# Antibody substitutions against an SH3 domain-containing protein

The target is an SH3 domain-containing protein, possibly just one domain of it. Its binding site, mostly strands and loops, mixes aromatic and aliphatic side chains with charged ones.

Target: MRDGYVARWQDREYDASPDGEQVRIYQPDPGDGFTEVRTGRYVRVVPVAEVDEVAYVRTTCSWKGEPFIVLAEHDGWLRVEYTGGRAPIAESLGLEPFDFGVYQGWAPANEVRDLREQRA

Starting antibody Fv: VH: QVQLVQSGAEVKKPGSSVKVSCKASGYTFGKFVISWVRQAPGQGLEYLGYIIIPFDETNYNEKFKGRVTITADKSTSTAYMELSSLRSEDTAVYYCARGFLFSGSIGAPDVWGQGTMVTVSS VL: DVVMTQSPLSLPVTLGQPASISCRSSQSLLDDDGTNLLNWFQQRPGQSPRRLIYKASNRSSGVPDRFSGSGSGTDFTLKISRVEAEDVGVYYCMQNLKSPHTFGQGTKLEIK

Folding the sequences together gives this model.
């Protein structure tokens, strides 16, 4: 499940980290102009003008009839954040108040519906 | 070159509303975040809220009790902030600033507009 | 709200000398990934804020290497190794872990 920016540069899609007028693109293997930042992770800084497309990918789902973002998965459980905007509903579902207006919790993966990557 | 250009200064009466525009250029407006921050004369910075434009999702500082509305128009690459029921303590420079998404939040703004002075006086 | 407290509030410095600004938060700024969501901004006289440091220690593009950030949890420091004339302005720390995002009250750096 993905949660992050992606960028298309020279007809390939990379995990990306935008920063001002530059974009950091990442790949697992060595390549021209890429620098190793750790084992199996290489970075190249490219100008925004050279990037054909930037998008954000996140995973969404429905649980107990309400909308969520999937933040993580662990042993058949999904860490989810409520996106329905209605605090009384989040409280009735037993979600943790992570921050003001931000509710998170653990949902069993077998109760979750409509798992989708949302790309925008 | 990434740039945010804001609408001009405004003088308003108490109880009225102001709508400040923020036109973006030099990047793909619809893929990022616009935050709004204000600064009263001689004072520090105060966060109003933000819009996650690709998903049309907003977050507001509750201090303003629903007086703030943030919108974006992808077709014109322009974000807007409207503040209603103005009072004298709302006199400030209002900034828009670009930010990025990351998991569950937004990053710190990297590019700022020039600011829009809003003066509230009787 | 997370309260951000800066020290000092006024910082006169001789050109070429180091400067250090402290920022303390009322709660930890570590996220679940161990990342400190603490940022530094510079506001030169008459200008908009400029981001210097994000995630406690990462310099933004175009920021000179004489600026560095450090710290973790609740205590953070911005250092300028050698102050230059263009460094005059107000410096703000900001947290982006909890809504609303909040700023410190600012530190005014002046040349003696």
């Amino acid at each position: 499940m993905r949660d992050g920016y992606v960028a298309r540069w020279q007809d390939r899609e990379y995990d990306a980290s935008p920063d001002g007028e530059q974009v950091r693109i990442y790949q697992p293997d060595p390549g021209d102009g890429f620098t190793e930042v750790r084992t199996g992770r290489y970075v190249r800084v490219v100008p925004v003008a050279e990037v054909d497309e930037v998008a954000y990918v996140r995973t969404t789902c429905s649980w107990k009839g309400e909308p969520f973002i999937v933040l993580a998965e662990h042993d058949g459980w999904l860490r989810v954040e409520y996106t329905g905007g209605r605090a009384p509903i989040a409280e009735s579902l037993g979600l943790e108040p992570f921050d003001f207006g931000v509710y998170q919790g653990w949902a069993p993966a077998n109760e979750v519906r409509d798992l989708r990557e949302q790309r925008a | 070159q990434v740039q945010l250009v804001q609408s001009g200064a405004e003088v308003k009466k108490p109880g009225s509303s102001v709508k400040v525009s923020c036109k973006a250029s030099g990047y793909t407006f619809g893929k990022f975040v616009i935050s709004w921050v204000r600064q009263a004369p001689g004072q520090g910075l105060e966060y109003l809220g933000y819009i996650i434009i690709p998903f049309d999702e907003t977050n507001y500082n509750e201090k303003f009790k629903g007086r703030v509305t943030i919108t974006a128009d992808k077709s014109t690459s322009t974000a807007y902030m409207e503040l209603s029921s103005l009072r004298s303590e709302d006199t400030a420079v209002y900034y828009c600033a670009r930010g990025f998404l990351f998991s569950g939040s937004i990053g710190a703004p990297d590019v700022w507009g020039q600011g829009t002075m809003v003066t509230v006086s009787s | 709200d997370v309260v951000m407290t800066q020290s000092p509030l006024s910082l006169p410095v001789t050109l070429g000398q180091p400067a250090s600004i402290s920022c303390r938060s009322s709660q930890s700024l570590l996220d679940d990934d161990g990342t400190n969501l603490l940022n530094w901004f510079q506001q030169r006289p008459g200008q908009s804020p400029r981001r210097l440091i994000y995630k406690a220690s990462n310099r933004s593009s175009g920021v000179p290497d004489r600026f560095s950030g450090s710290g973790s949890g609740t205590d953070f420091t911005l250092k300028i190794s050698r102050v230059e004339a263009e460094d005059v302005g107000v410096y703000y720390c900001m947290q982006n872990l909890k809504s609303p995002h909040t700023f410190g009250q600012g530190t005014k750096l002046e040349i003696k």

All structures and outcomes here are computed, and none has been confirmed by experiment. Numbering is sequential along each chain, and binder residues are marked VH or VL.

## Candidate 1

Problem: What does VL S99R, in CDR-L3, do?

Solution: It is predicted to boost binding and is carried forward. Arginine keeps serine's backbone hydrogen bond to target D99, adds a salt bridge to it and rests against target V102. A long, positive side chain probably suits this acidic spot.

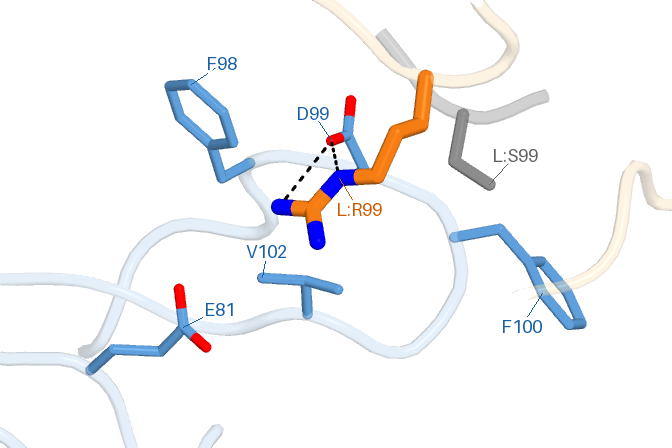
VL S99R beside target D99 and V102, with the old side chain gray, the new one orange and target residues blue. Throughout, dashed lines are the polar contacts of just the one model drawn; only those that persist from model to model count as bonds in the text.

## Candidate 2

Problem: How do VH S103K and A108S, in CDR-H3, fare with VL R99M?

Solution: They underperform the best design so far in silico. Methionine loses the salt bridge to target D99, lysine lacks serine's backbone hydrogen bond to target Y56, and VH 108 has no stable contact either way. Either loss could contribute.

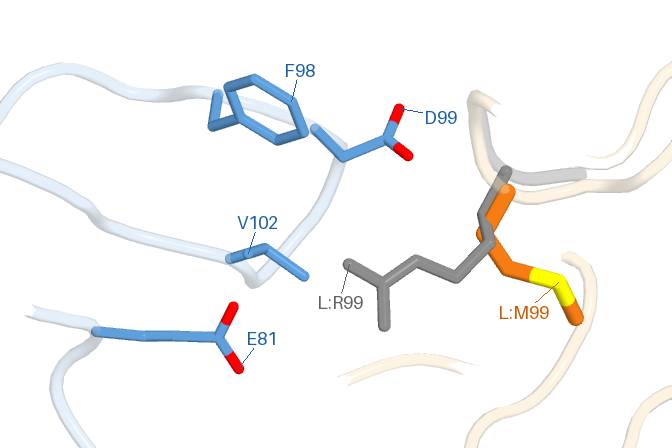
VL R99M near target E81, D99 and V102.

## Candidate 3

Problem: What follows from adding a hydroxyl in CDR-H3 with VH F100Y?

Solution: Predicted binding is essentially unchanged, so phenylalanine stays. The ring still meets target Y5 but leaves target P18, a contact that appears dispensable here.

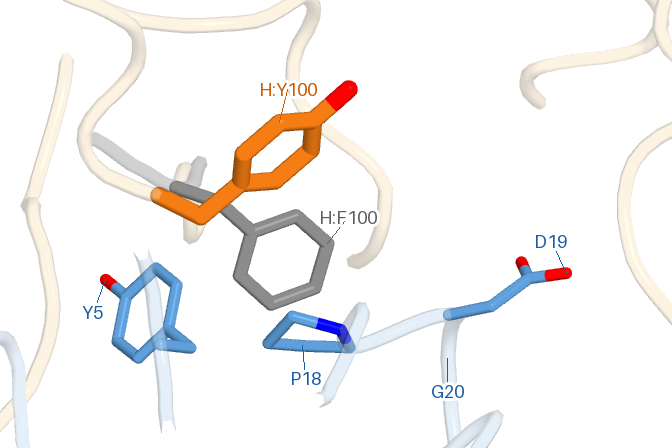
VH F100Y near target Y5 and P18.

## Candidate 4

Problem: How does VH F55E, in CDR-H2, compare?

Solution: It is far less likely to bind, by the model. Phenylalanine lies against target Y56, R58, Q118 and A120, whereas the variant cannot be placed reliably. Glutamate presumably cannot replace that broad nonpolar surface, even with an arginine nearby.

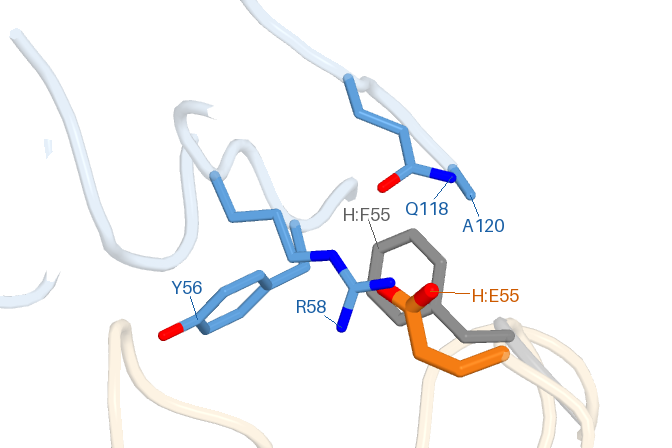
VH F55E overlaid on the earlier pose, with target Y56, R58, Q118 and A120.

## Candidate 5

Problem: What happens when VH L101I and P109L, in CDR-H3, join VL R99Y?

Solution: The calculation strongly disfavors them. Beforehand, VH L101 contacts target Y5 and Y56, VL R99 pairs with target D99, and VH P109 has no regular partner. Afterward the pose is too uncertain to locate the cause.

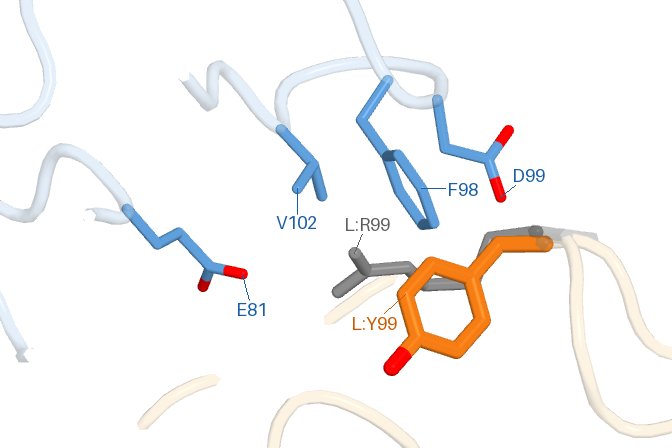
VL R99Y with target E81, D99 and V102.

## Candidate 6

Problem: What does VH S103K do alone?

Solution: The design is predicted to bind much more tightly and becomes the best so far. The residue's backbone hydrogen bond moves from target Y56 to D3, while VL D33, R59 and S61 gain hydrogen bonds to target H74, R24 and D19, respectively. Lysine may suit the acidic target D3 and help reseat the Fv. Its companions in candidate 2 apparently mask this benefit.

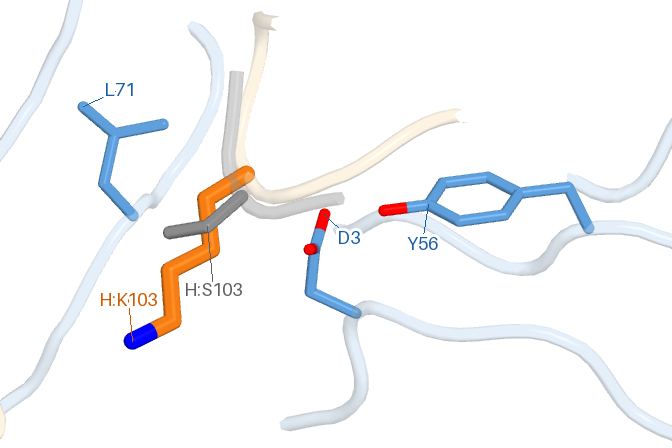
VH S103K among target D3, Y56 and L71.

## Candidate 7

Problem: What is the effect of placing an acid in CDR-H3 with VH F100E?

Solution: It is predicted to diminish binding sharply. Phenylalanine leans on target Y5, and the variant has no dependable pose. Trading a ring for a charge seems costly, at least with these neighboring residues.

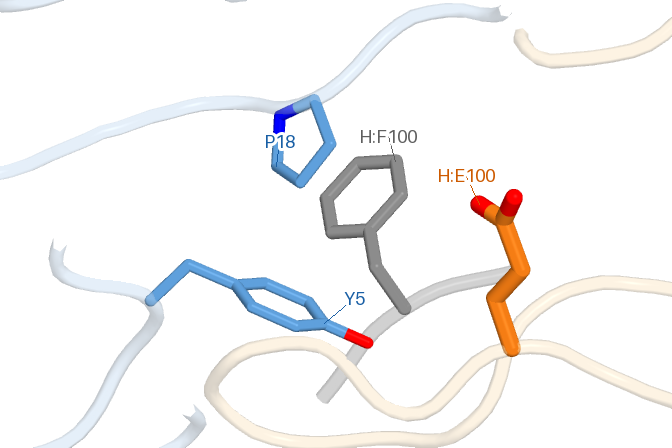
VH F100E beside target Y5 and P18.

## Candidate 8

Problem: How does VL D32A, in CDR-L1, fare?

Solution: It performs about equally in silico and is not kept. Alanine gives up the salt bridge to target R79 but still touches it, retains the backbone hydrogen bond to target H74 and reaches target W106. New contacts may offset the lost charge pair.

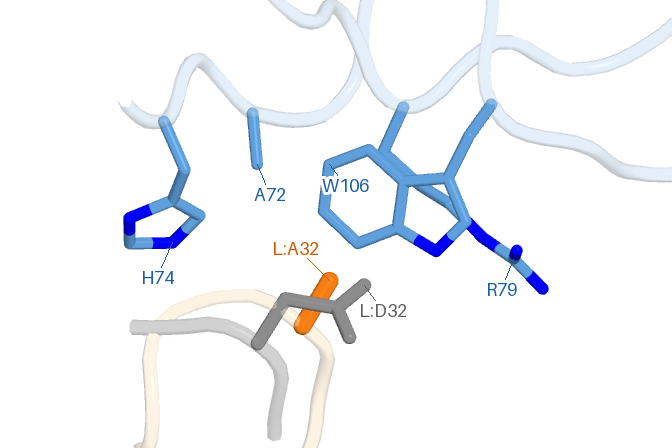
VL D32A near target H74, R79 and W106.

## Candidate 9

Problem: What comes of combining VH K31S in CDR-H1, VH F100Y and VL K98L in CDR-L3?

Solution: This variant is predicted to bind more weakly. Serine hydrogen-bonds to target V54 but loses lysine's packing against target V54 and A120. Leucine lets go of target F98, while tyrosine stays against target Y5. The two lysines may matter, though neither is tested alone.

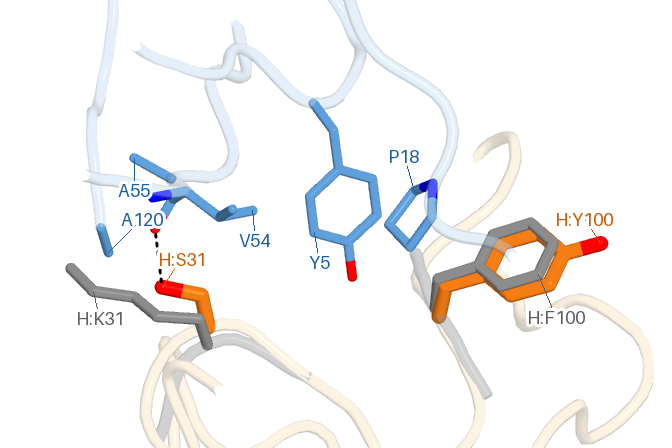
VH K31S and F100Y with target Y5, P18, V54 and A120.

## Candidate 10

Problem: How does VH I52N, in CDR-H2, perform with VH F100E and VL R99F?

Solution: The combination underperforms badly in silico. Asparagine only grazes target R58, and glutamate still meets target Y5. Phenylalanine forfeits the salt bridges that VL R99 now makes to both target E81 and D99, and VH F32 slips off target Y5 and V54. Several losses may add up.

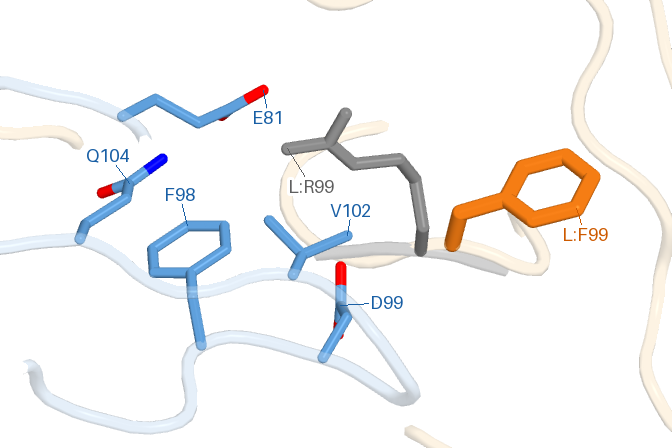
VL R99F near target E81, D99 and V102.

## Candidate 11

Problem: What do VH P54Y and E57D, in CDR-H2, do alongside VL D32Q?

Solution: By the model, they make binding far less likely. Tyrosine keeps proline's contact with target A120, but the shorter aspartate loses the salt bridge to target R58, and neutral glutamine the one to target R79. Since candidate 8 tolerates the latter loss, suspicion leans toward CDR-H2.

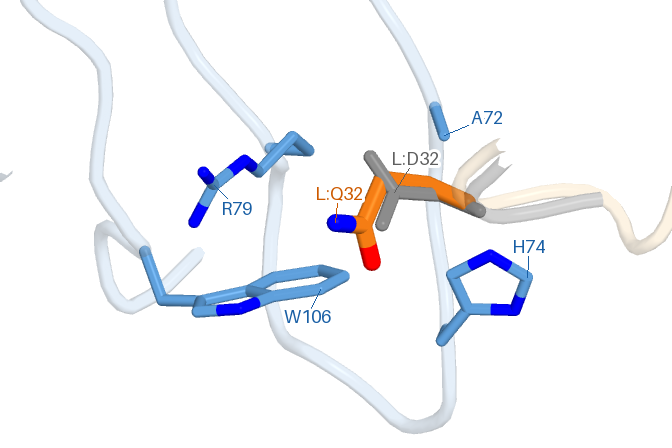
VL D32Q beside target H74 and R79.

## Candidate 12

Problem: What changes with VH P54L alone?

Solution: Predicted binding stays about level, and proline remains. Leucine also touches target A120, while neighboring VH F55 loses target Q118 and A120. Fresh contacts with target P18 and G20 elsewhere may compensate.

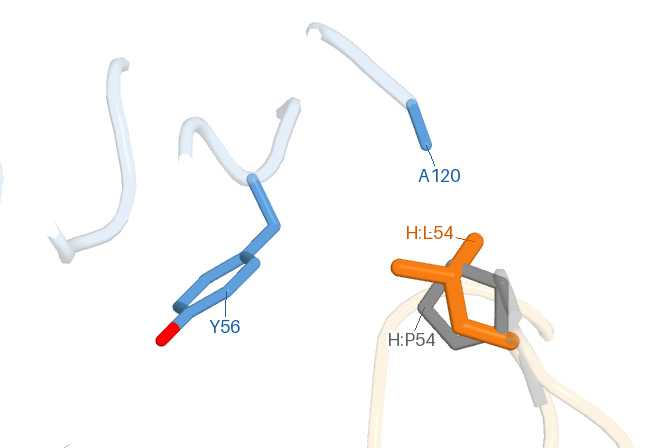
VH P54L near target Y56 and A120.

## Candidate 13

Problem: How does VH T28L, in CDR-H1, fare with VH F100E and F102I in CDR-H3?

Solution: The calculation favors this candidate, and all three substitutions are carried forward. Where threonine only skims target V54, leucine nestles against target V48 and V54. Glutamate keeps contact with target Y5, and VH 102 remains peripheral. The added hydrophobic packing is a plausible cause, but is not isolated. The contacts do not explain why glutamate is tolerated here, unlike in candidate 7.

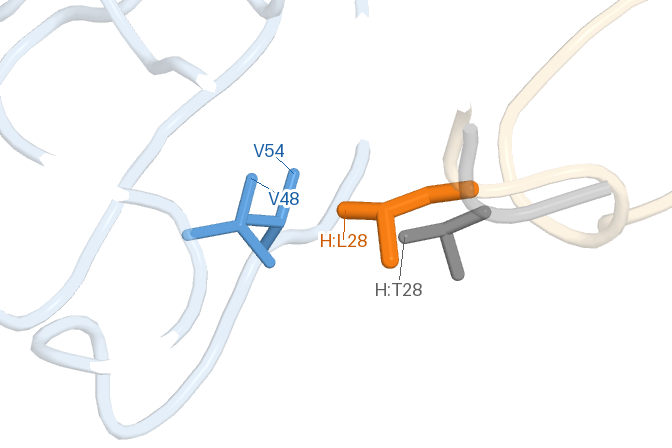
VH T28L beside target V48 and V54, with the old binder overlaid on the new pose.

## Candidate 14

Problem: What results from VH F32M, P54I and K103L, one in each VH CDR?

Solution: Binding is predicted to be much weaker. Beforehand, VH F32 touches target P18, VH P54 touches target A120, and VH K103 engages target D3, Y56 and L71. Losing lysine's charge and hydrogen bonding may matter, but no trustworthy pose emerges to show it.

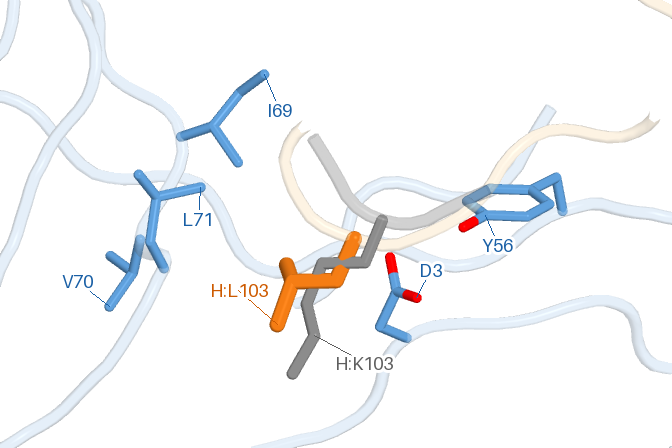
VH K103L with target D3, Y56 and L71.

## Candidate 15

Problem: How do VH L101I and I102E compare when joined by VL R99Y?

Solution: They are predicted to diminish binding. Isoleucine preserves contact with target Y5 and Y56, and VH 102 still hardly reaches the target. Tyrosine loses the salt bridges to target E81 and D99, and adjacent VL residues loosen from target F98, suggesting that the cost lies in CDR-L3.

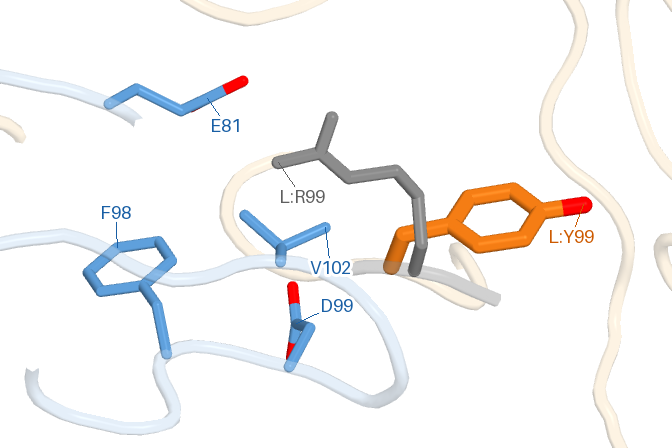
VL R99Y among target E81, F98, D99 and V102.

## What this target wants

Candidate 13 is the overall best and is predicted to bind far more tightly than the start. It carries VH T28L, F100E, F102I and S103K, plus VL S99R.

Final design: VH: QVQLVQSGAEVKKPGSSVKVSCKASGYLFGKFVISWVRQAPGQGLEYLGYIIIPFDETNYNEKFKGRVTITADKSTSTAYMELSSLRSEDTAVYYCARGELIKGSIGAPDVWGQGTMVTVSS VL: DVVMTQSPLSLPVTLGQPASISCRSSQSLLDDDGTNLLNWFQQRPGQSPRRLIYKASNRSSGVPDRFSGSGSGTDFTLKISRVEAEDVGVYYCMQNLKRPHTFGQGTKLEIK

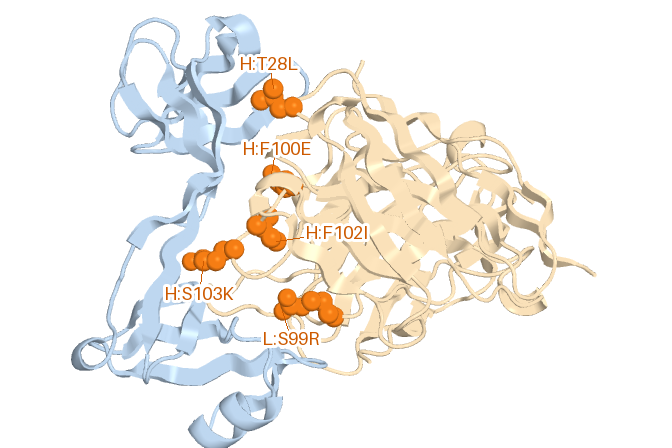
The final complex, with the target pale blue, the binder pale orange and side chains that differ from the start as orange spheres.

The predictions most clearly favor long, positive side chains facing the target's acids: arginine at VL 99 for target E81 and D99, and lysine at VH 103 near target D3. They also favor keeping the aromatic ring at VH 55, against target Y56 and R58.

Less certainly, combined substitutions point to leucine at VH 28 for the target's valines, glutamate at VH 57 to reach target R58, and lysines at VH 31 and VL 98. Aliphatic VH L101 holds target Y5 and Y56 in the model.

The calculations tolerate leucine at VH 54 and alanine at VL 32. They argue against uncharged residues at VL 99 and glutamate at VH 55, and accept glutamate at VH 100 only in the tested combination with VH T28L and F102I.